Review of a minibinder against a PPM-type phosphatase domain

The starting design is a 67-residue minibinder whose two helices both lie against the target, a PPM-type phosphatase domain-containing protein from unclassified Acidobacteriota.

Target sequence: MLTAHGVTHPGRVRKTNEDRYDADSALGVFVVADGMGGHNAGEVAAALAVETIMAFMRRTHEGDDVTWPYGIDRNLTFHANRLITAVRLANRRVFRTAESRDDLSGMGTTVVAGLVDGAECVYVSVGDSRIYSIIDGTITQLTTDDSWVATLQSAGALAPGERHPMRHVLTNVIGAREQVEVEVGERTLRDGERLLFCTDGLHGEISDEQAAALLSSHPDAEAAAEALVAAVLEQRARDNVTALVVRYRA

Starting design: SLLERAEGQKKFYEKFAKHSERDIEEYEKMKDDEEKKDLLKKAKENLADAEAGVEAFEAIIEILKKQ

Predicted starting complex, target first:
């Protein structure tokens, strides 16, 4: 059984909110996006991504007549292929919309998404939004923050352990290119486990320890999401902030 | 390839920078009020972020070309 609640707020500095989320506990699908771009473009990118992912996941929920526009990876489960395909469709839609409209040129968005079926969870990430797991008071980041330093080292373009000053920029973005690299992970959920989907407006303002403490003192998904965002709003809250809390009960 | 990936990301940030520059030009024409100030502040932050992205991926591309 899943319960979920999302809270989103423009923060104390920004007038517009370019974050977007959606949640469907009956389908077990959860999405958070952090939009970027010029005037109003980030909001469009985030909305297009969330809408495209949710539509594909709803359409393919019953399962056996899925059209696979990018093929199947035989090393991944059926649900992992569904979620990756949804993200690739969202990337194509954001990319092509940005190319077709001058007022949306340079728009993009991050995405984190999850699919829960029974105890099985598949999750995906593009960008620097995050998914955390919280169980027994312990918080663990499930998504990996991308690093071009590590990528260059893996490819032999930098020596192992070589330091290179990289600016802290968004290293992977929905809509920037026709193709997108999607991080995927799988997890078997435990009774009482919670997932936190969030944008950098949350994880850039409060520590993992503070988030864990707030989640421990607020077991209900609604109260937890509200407490997390309220804690950010007591800080500078310089960016849009979004928290989507999902609670799994066996 | 990694080089194609890095070049695509640079191009994205170049488009973002160009959009942000246009925003600044348009907002500078507005009446001097709190709305103008807020929009200009956001557009200038966007431009700075976009330029940082271009610089980061220029450096990555240079590393990749030296292999």
């Amino acid at each position: 059984m899943l319960t979920a609640h999302g809270v989103t707020h423009p923060g104390r500095v920004r007038k517009t909110n370019e974050d977007r989320y959606d949640a469907d506990s009956a389908l077990g699908v959860f999405v958070v996006a952090d939009g970027m771009g010029g005037h109003n473009a980030g909001e469009v990118a985030a909305a297009l991504a969330v809408e495209t992912i949710m539509a594909f996941m709803r359409r393919t929920h019953e399962g056996d007549d899925v059209t696979w526009p990018y093929g199947i990876d035989r090393n991944l489960t059926f649900h992992a292929n569904r979620l990756i395909t949804a993200v690739r469709l969202a990337n194509r839609r954001v990319f092509r919309t940005a190319e077709s409209r001058d007022d949306l040129s340079g728009m993009g968005t991050t995405v984190v998404a999850g699919l829960v079926d029974g105890a099985e969870c598949v999750y995906v990430s593009v960008g620097d939004s995050r998914i955390y797991s919280i169980i027994d008071g312990t918080i663990t980041q499930l998504t990996t923050d991308d690093s071009w330093v590590a990528t260059l080292q893996s490819a032999g373009a930098l020596a192992p352990g070589e330091r290179h000053p990289m600016r802290h920029v968004l290293t992977n973005v929905i809509g920037a290119r026709e193709q997108v690299e999607v991080e995927v992970g799988e997890r078997t959920l435990r009774d009482g486990e919670r997932l936190l989907f969030c944008t950098d407006g949350l994880h850039g303002e409060i520590s993992d320890e503070q988030a864990a403490a707030l989640l421990s003192s607020h077991p209900d998904a609604e109260a937890a999401a509200e407490a997390l965002v309220a804690a950010v709003l007591e800080q500078r809250a310089r960016d849009n902030v979004t928290a989507l809390v999902v609670r799994y009960r066996a | 390839s990694l080089l194609e990936r890095a070049e695509g990301q640079k191009k994205f940030y170049e488009k973002f920078a160009k959009h942000s520059e246009r925003d600044i030009e348009e907002y500078e024409k507005m009446k001097d009020d709190e709305e103008k100030k807020d929009l200009l502040k956001k557009a200038k932050e966007n431009l700075a972020d976009a330029e940082a992205g271009v610089e980061a991926f220029e450096a990555i591309i240079e590393i990749l070309k030296k292999q």

In the binder's first helix, F12 and F16 sit around target M36, while H19, R22, D23 and Y27 follow the target loops at G38–H39 and D102–S105. The second helix runs from target R14, K15 and E18 to a hydrophobic patch around target W148 and L152, where both ends of the binder rest. All structures here are computed rather than measured, as is every verdict on whether a mutation strengthens, weakens or preserves binding. Each variant is built on and compared with the reference, the best design so far.

1. The variant with E to F at position 35 is predicted to bind more weakly than the reference. In the second helix, E35 only grazes target K15, and the phenylalanine finds no lasting partner. Giving up a negative charge near that lysine may be the cost.

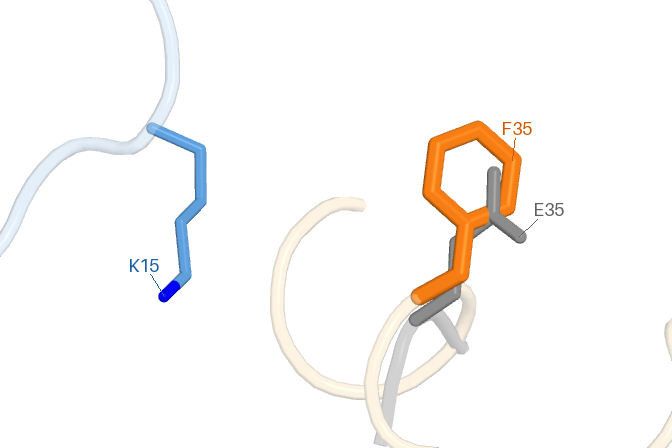
E to F at position 35 beside target K15, with the old side chain gray, the new one orange and target residues blue. These views use one predicted model apiece and draw its polar contacts as dashes; the text goes by what most predictions agree on, which may be fewer bonds.

2. K to P at position 15 is predicted to weaken binding greatly. Binder K15 lightly brushes target E99, S105 and G106, and the proline variant cannot be placed reliably on the target. Proline lacks a backbone amide hydrogen, so it probably disrupts the first helix.

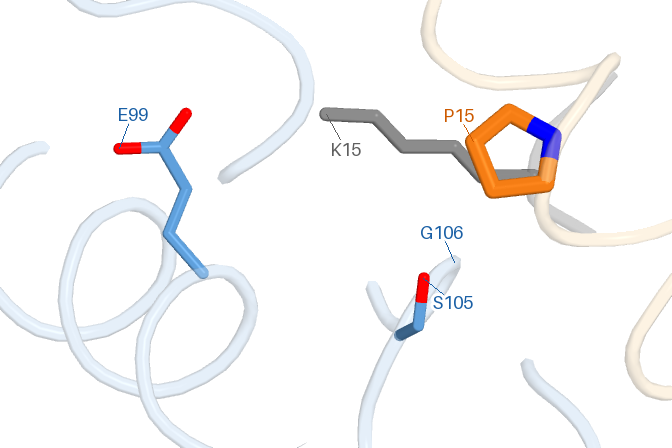
K to P at position 15, laid onto the reference pose, with target E99, S105 and G106.

3. Our model estimates that D to S at position 23 sharply diminishes binding. D23 hydrogen-bonds to the backbone of target H39, which the shorter serine scarcely reaches. Binder N46 also loses its bond to the target G37 backbone, and binder H19 switches its backbone partner from target S105 to D103. The aspartate seems to hold this region in register.

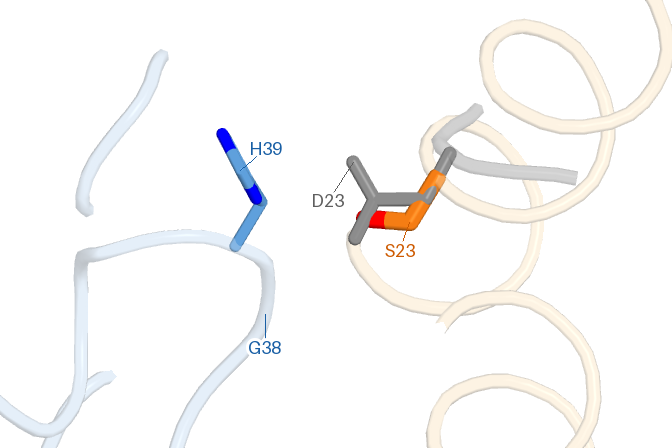
D to S at position 23, with target G38 and H39.

4. The variant with Q to M at position 67 is expected to bind far more weakly than the reference. The terminal glutamine hydrogen-bonds to the backbone of target A155 and G156, whereas methionine only rests against A155 and A157. Contacts shift elsewhere too, but the lost side-chain amide is a plausible cause.

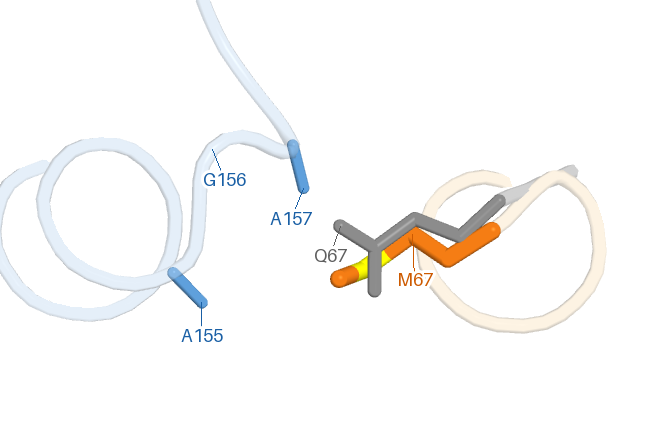
Q to M at position 67, with target A155, G156 and A157.

5. F to W at position 12 has essentially no effect on predicted binding. F12 fills a site lined by target M36, G106, M107, G108, V173 and A176. Tryptophan keeps most of that packing and hydrogen-bonds to the backbone of G106 and M107. Binder F16 loses contact with target M36, however, which may offset the gain.

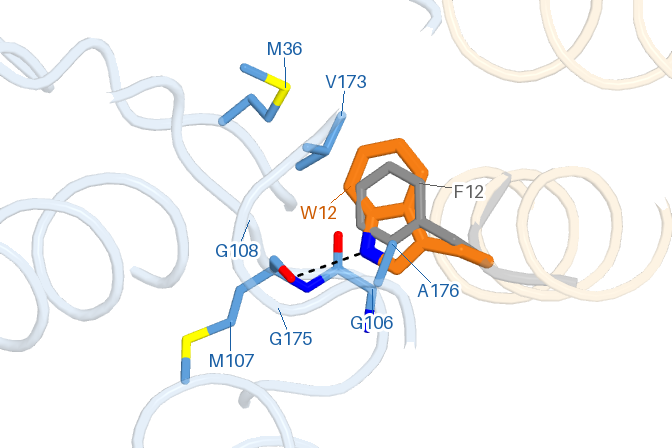
F to W at position 12, with target M36, G106–G108, V173 and A176.

6. Our model estimates that K to R at position 15 diminishes binding. Arginine keeps the charge and replaces the lysine's glancing contacts around target E99 with a hydrogen bond to the backbone of target A176. These contacts do not explain the decline.

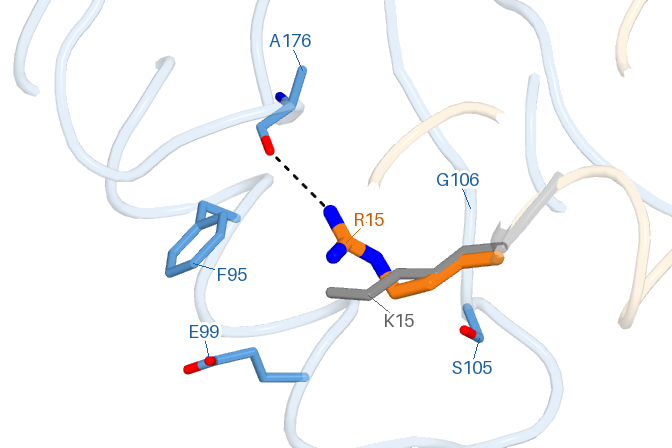
K to R at position 15, with target F95, E99, S105, G106 and A176.

7. The variant with Y to F at position 27 is predicted to bind more strongly, and it becomes the reference. Removing the hydroxyl ends a hydrogen bond to target H39, but the ring still lies against that histidine. Binder D23 gains packing with H39 too, as does binder F16 with target G106, suggesting that the first helix settles more snugly.

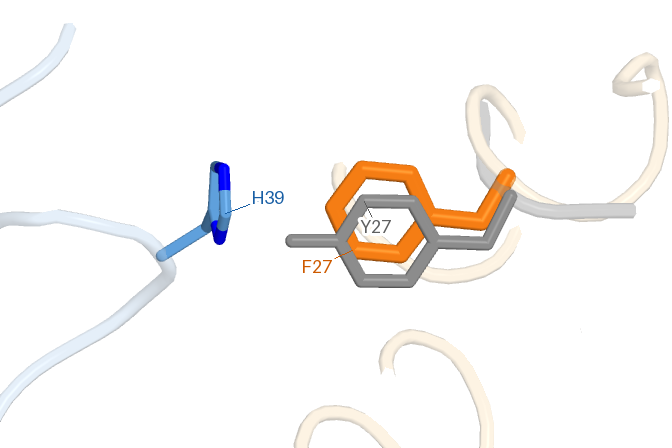
Y to F at position 27, with target H39.

8. R to S at position 22 weakens predicted binding. R22 reaches from the first helix to hydrogen-bond with the backbone of target D102, while serine makes no consistent contact. Length and positive charge probably both suit this acidic loop.

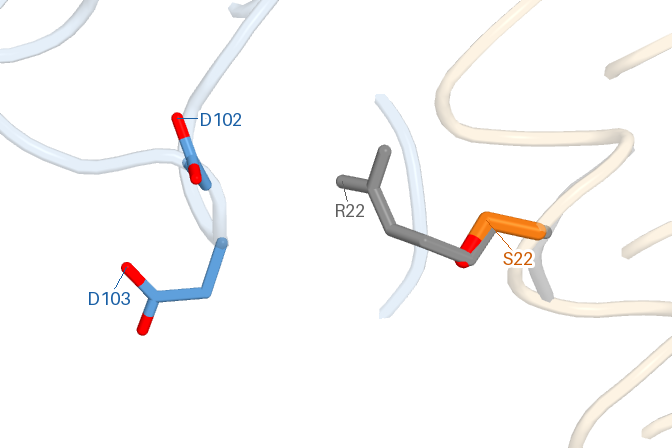
R to S at position 22, with target D102 and D103.

9. Our model estimates that G to F at position 8 severely diminishes binding. G8, in the first helix, skims target A176 and R177, and phenylalanine leaves the bound arrangement uncertain. The helix likely passes too close to the target here to admit a ring.

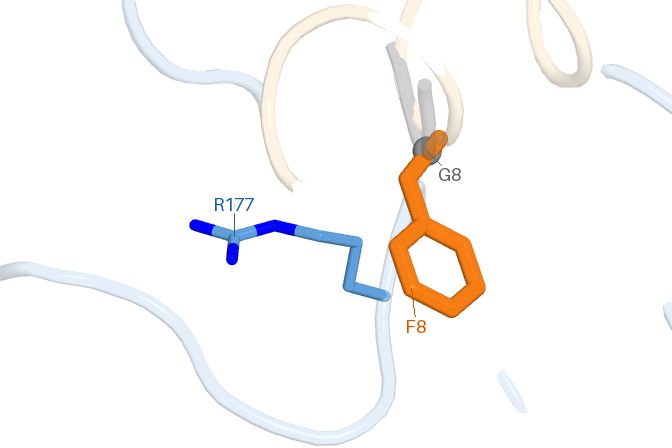
G to F at position 8, with target R177.

10. The variant with N to R at position 46 is expected to bind much more weakly than the reference. N46 ties the second helix to the backbone of target G37 through a hydrogen bond. No dependable complex emerges with arginine, which may be too long for the space that the small amide occupies.

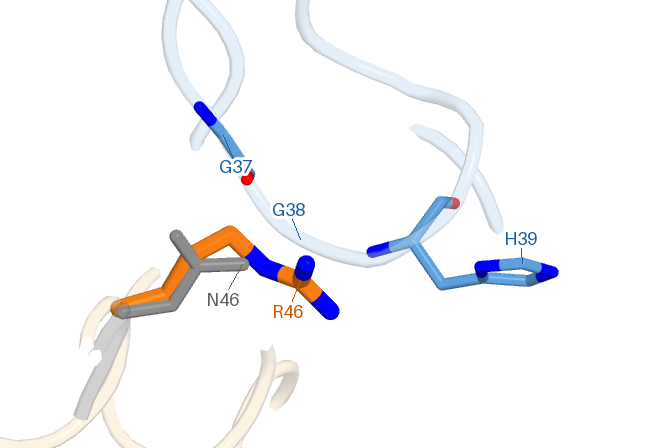
N to R at position 46, laid onto the reference pose, with target G37, G38 and H39.

11. F to L at position 12 greatly weakens predicted binding. Where phenylalanine nestles among target M36, M107, V173 and their neighbors, leucine yields no trustworthy placement of the binder. Since tryptophan is tolerated, the site appears to need a large aromatic surface, with hydrophobicity alone falling short.

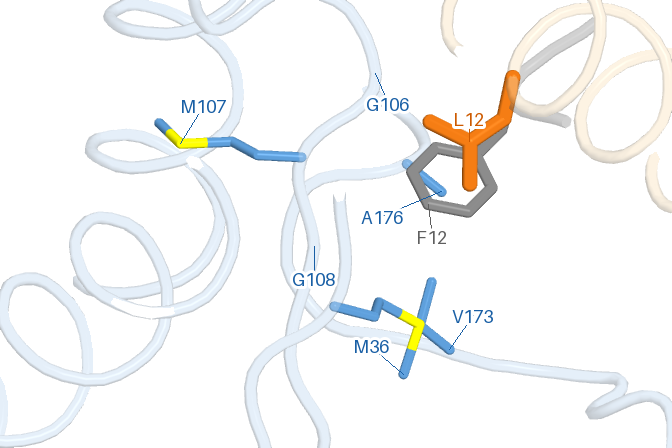
F to L at position 12, with target M36, G106–G108, V173 and A176.

12. Our model estimates that L to R at position 39 sharply reduces binding. L39, in the second helix, hardly meets target H39. Arginine lies against that histidine and hydrogen-bonds to it, while binder F16 loses contact with target G106. The contacts alone do not account for so large a drop.

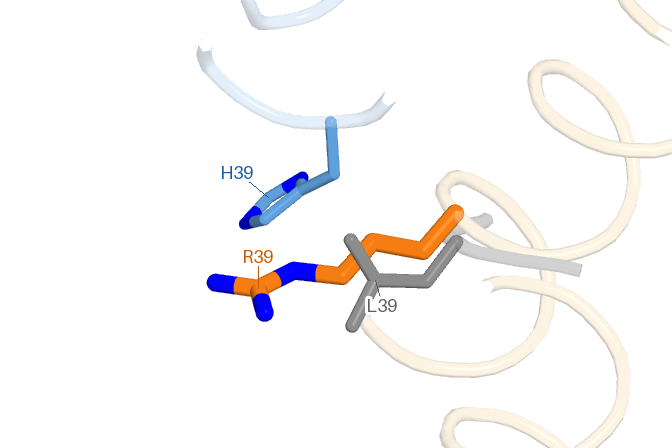
L to R at position 39, with target H39.

13. The variant with D to Y at position 49 is expected to bind more strongly and becomes the reference, retaining F27. D49 has no stable partner on the target, whereas tyrosine extends from the second helix to target M36. Covering more of this methionine with a ring plausibly outweighs the lost contact between binder Y13 and target V169.

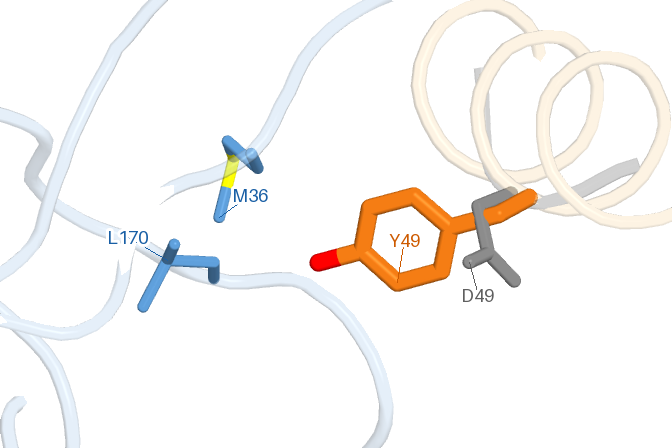
D to Y at position 49, with target M36 and L170.

14. F to L at position 57 leaves predicted binding about the same. In the second helix, F57 contacts target W148 and T171, and leucine retains only W148. Among other shifts, binder R5 gains a hydrogen bond to the target T171 backbone as binder Y13 loses its own to target L170. These changes may roughly cancel.

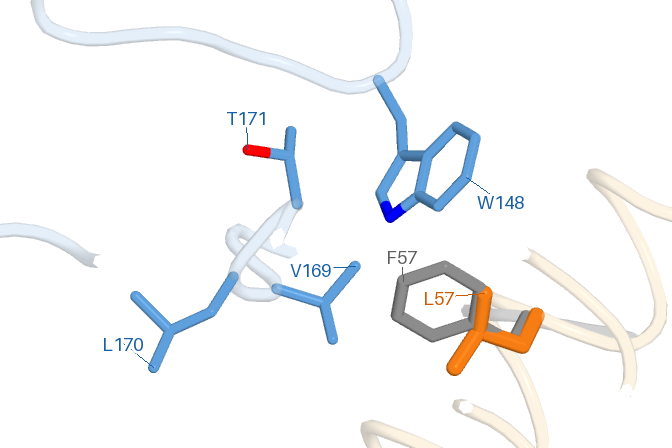
F to L at position 57, with target W148 and V169–T171.

15. Our model estimates that H to Q at position 19 does not appreciably change binding. H19 sits against target G38 and D103 and hydrogen-bonds to the backbone of S105, all of which glutamine merely brushes. Binder R22 also loses its bond to target D102. The contacts leave this tolerance unexplained.

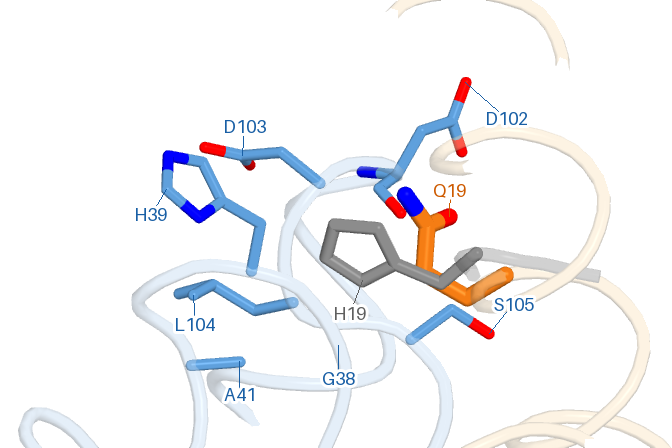
H to Q at position 19, with target G38, H39, A41 and D102–S105.

16. The variant with E to Q at position 14 is expected to bind on par with the reference. Neither side chain engages the target from this spot in the first helix, so the charge probably matters little. Binder I63 loses contact with target L158 at no evident cost.

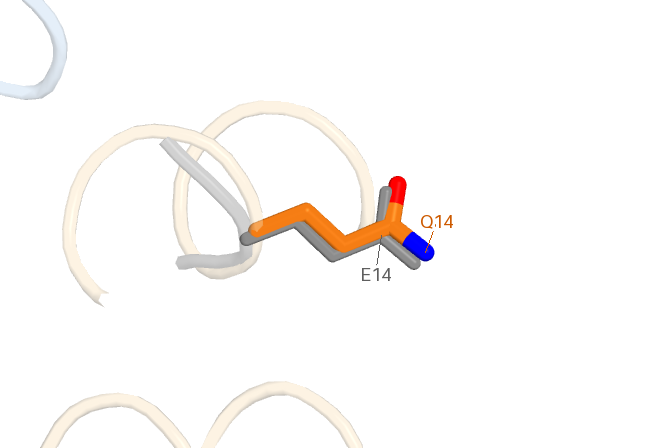
E to Q at position 14, with no target residue near enough to draw.

17. A to L at position 56 is predicted to weaken binding severely. A56 lies just within reach of target V169, and with leucine the binder has no convincing position on the target. The larger side chain probably pushes the second helix off this loop.

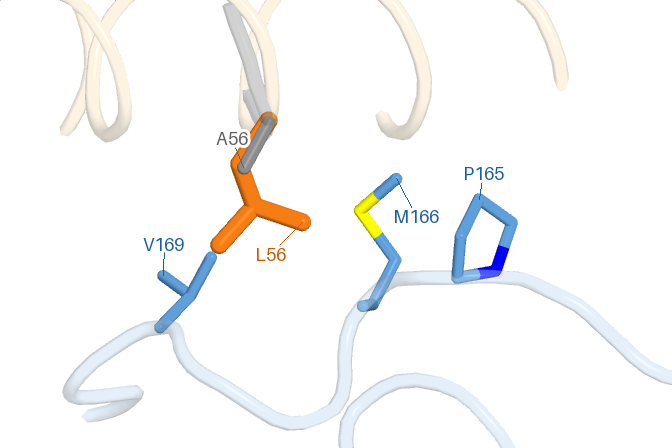
A to L at position 56, laid onto the reference pose, with target P165, M166 and V169.

18. Our model estimates that K to W at position 42 leaves binding largely unchanged. K42 forms a salt bridge with target E18 but sits near the like charge of target R14. Tryptophan removes both the attraction and the repulsion and leans on R14, perhaps an even trade. Elsewhere, binder Q9 and Y49 gain hydrogen bonds, while binder L2 and R5 come away from target W148.

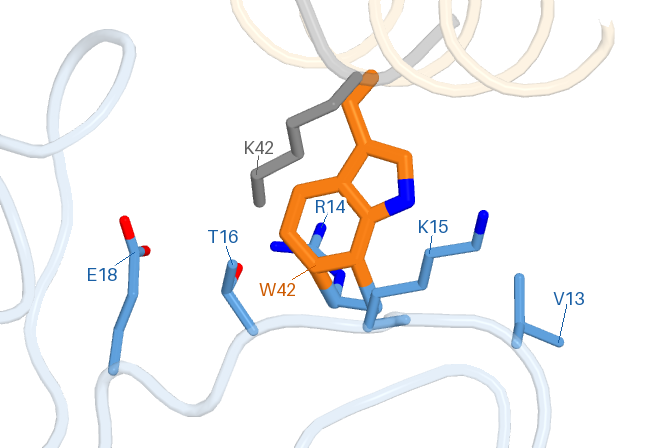
K to W at position 42, with target V13–T16 and E18.

The best design overall is variant 13, which carries Y to F at position 27 and D to Y at position 49. Its interface is modelled with confidence, and its predicted binding is far better than that of the starting design.

Final design: SLLERAEGQKKFYEKFAKHSERDIEEFEKMKDDEEKKDLLKKAKENLAYAEAGVEAFEAIIEILKKQ

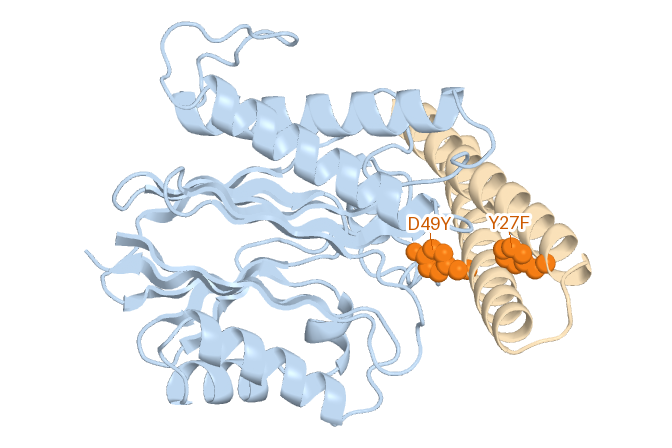
The final complex, with the target pale blue, the binder pale orange and the changed side chains, F27 and Y49, as orange spheres.

The predictions favor a binder that surrounds target M36 with aromatic rings: F or W at position 12, F16 and Y49. Against target H39, they prefer phenylalanine to tyrosine at position 27. Binder L2, F57, I60, I63 and L64 cover the patch around target W148 and L152, although of these only position 57 is tested, and leucine serves about as well there.

Along the target's exposed backbone, the predictions favor keeping the hydrogen-bonding side chains of binder R22, D23, N46 and Q67. They also favor binder K15, which pairs with target E99 in the final model. The mutations tried at positions 14, 19 and 42 are roughly neutral and are not carried forward.

The predictions argue against bulk at binder G8 and A56, leucine at 12, proline at 15, serine at 22 or 23, phenylalanine at 35, methionine at 67, and arginine at 15, 39 or 46. An extra hydrogen bond does not by itself raise predicted affinity here, and both retained mutations instead make the interface less polar while extending its packing.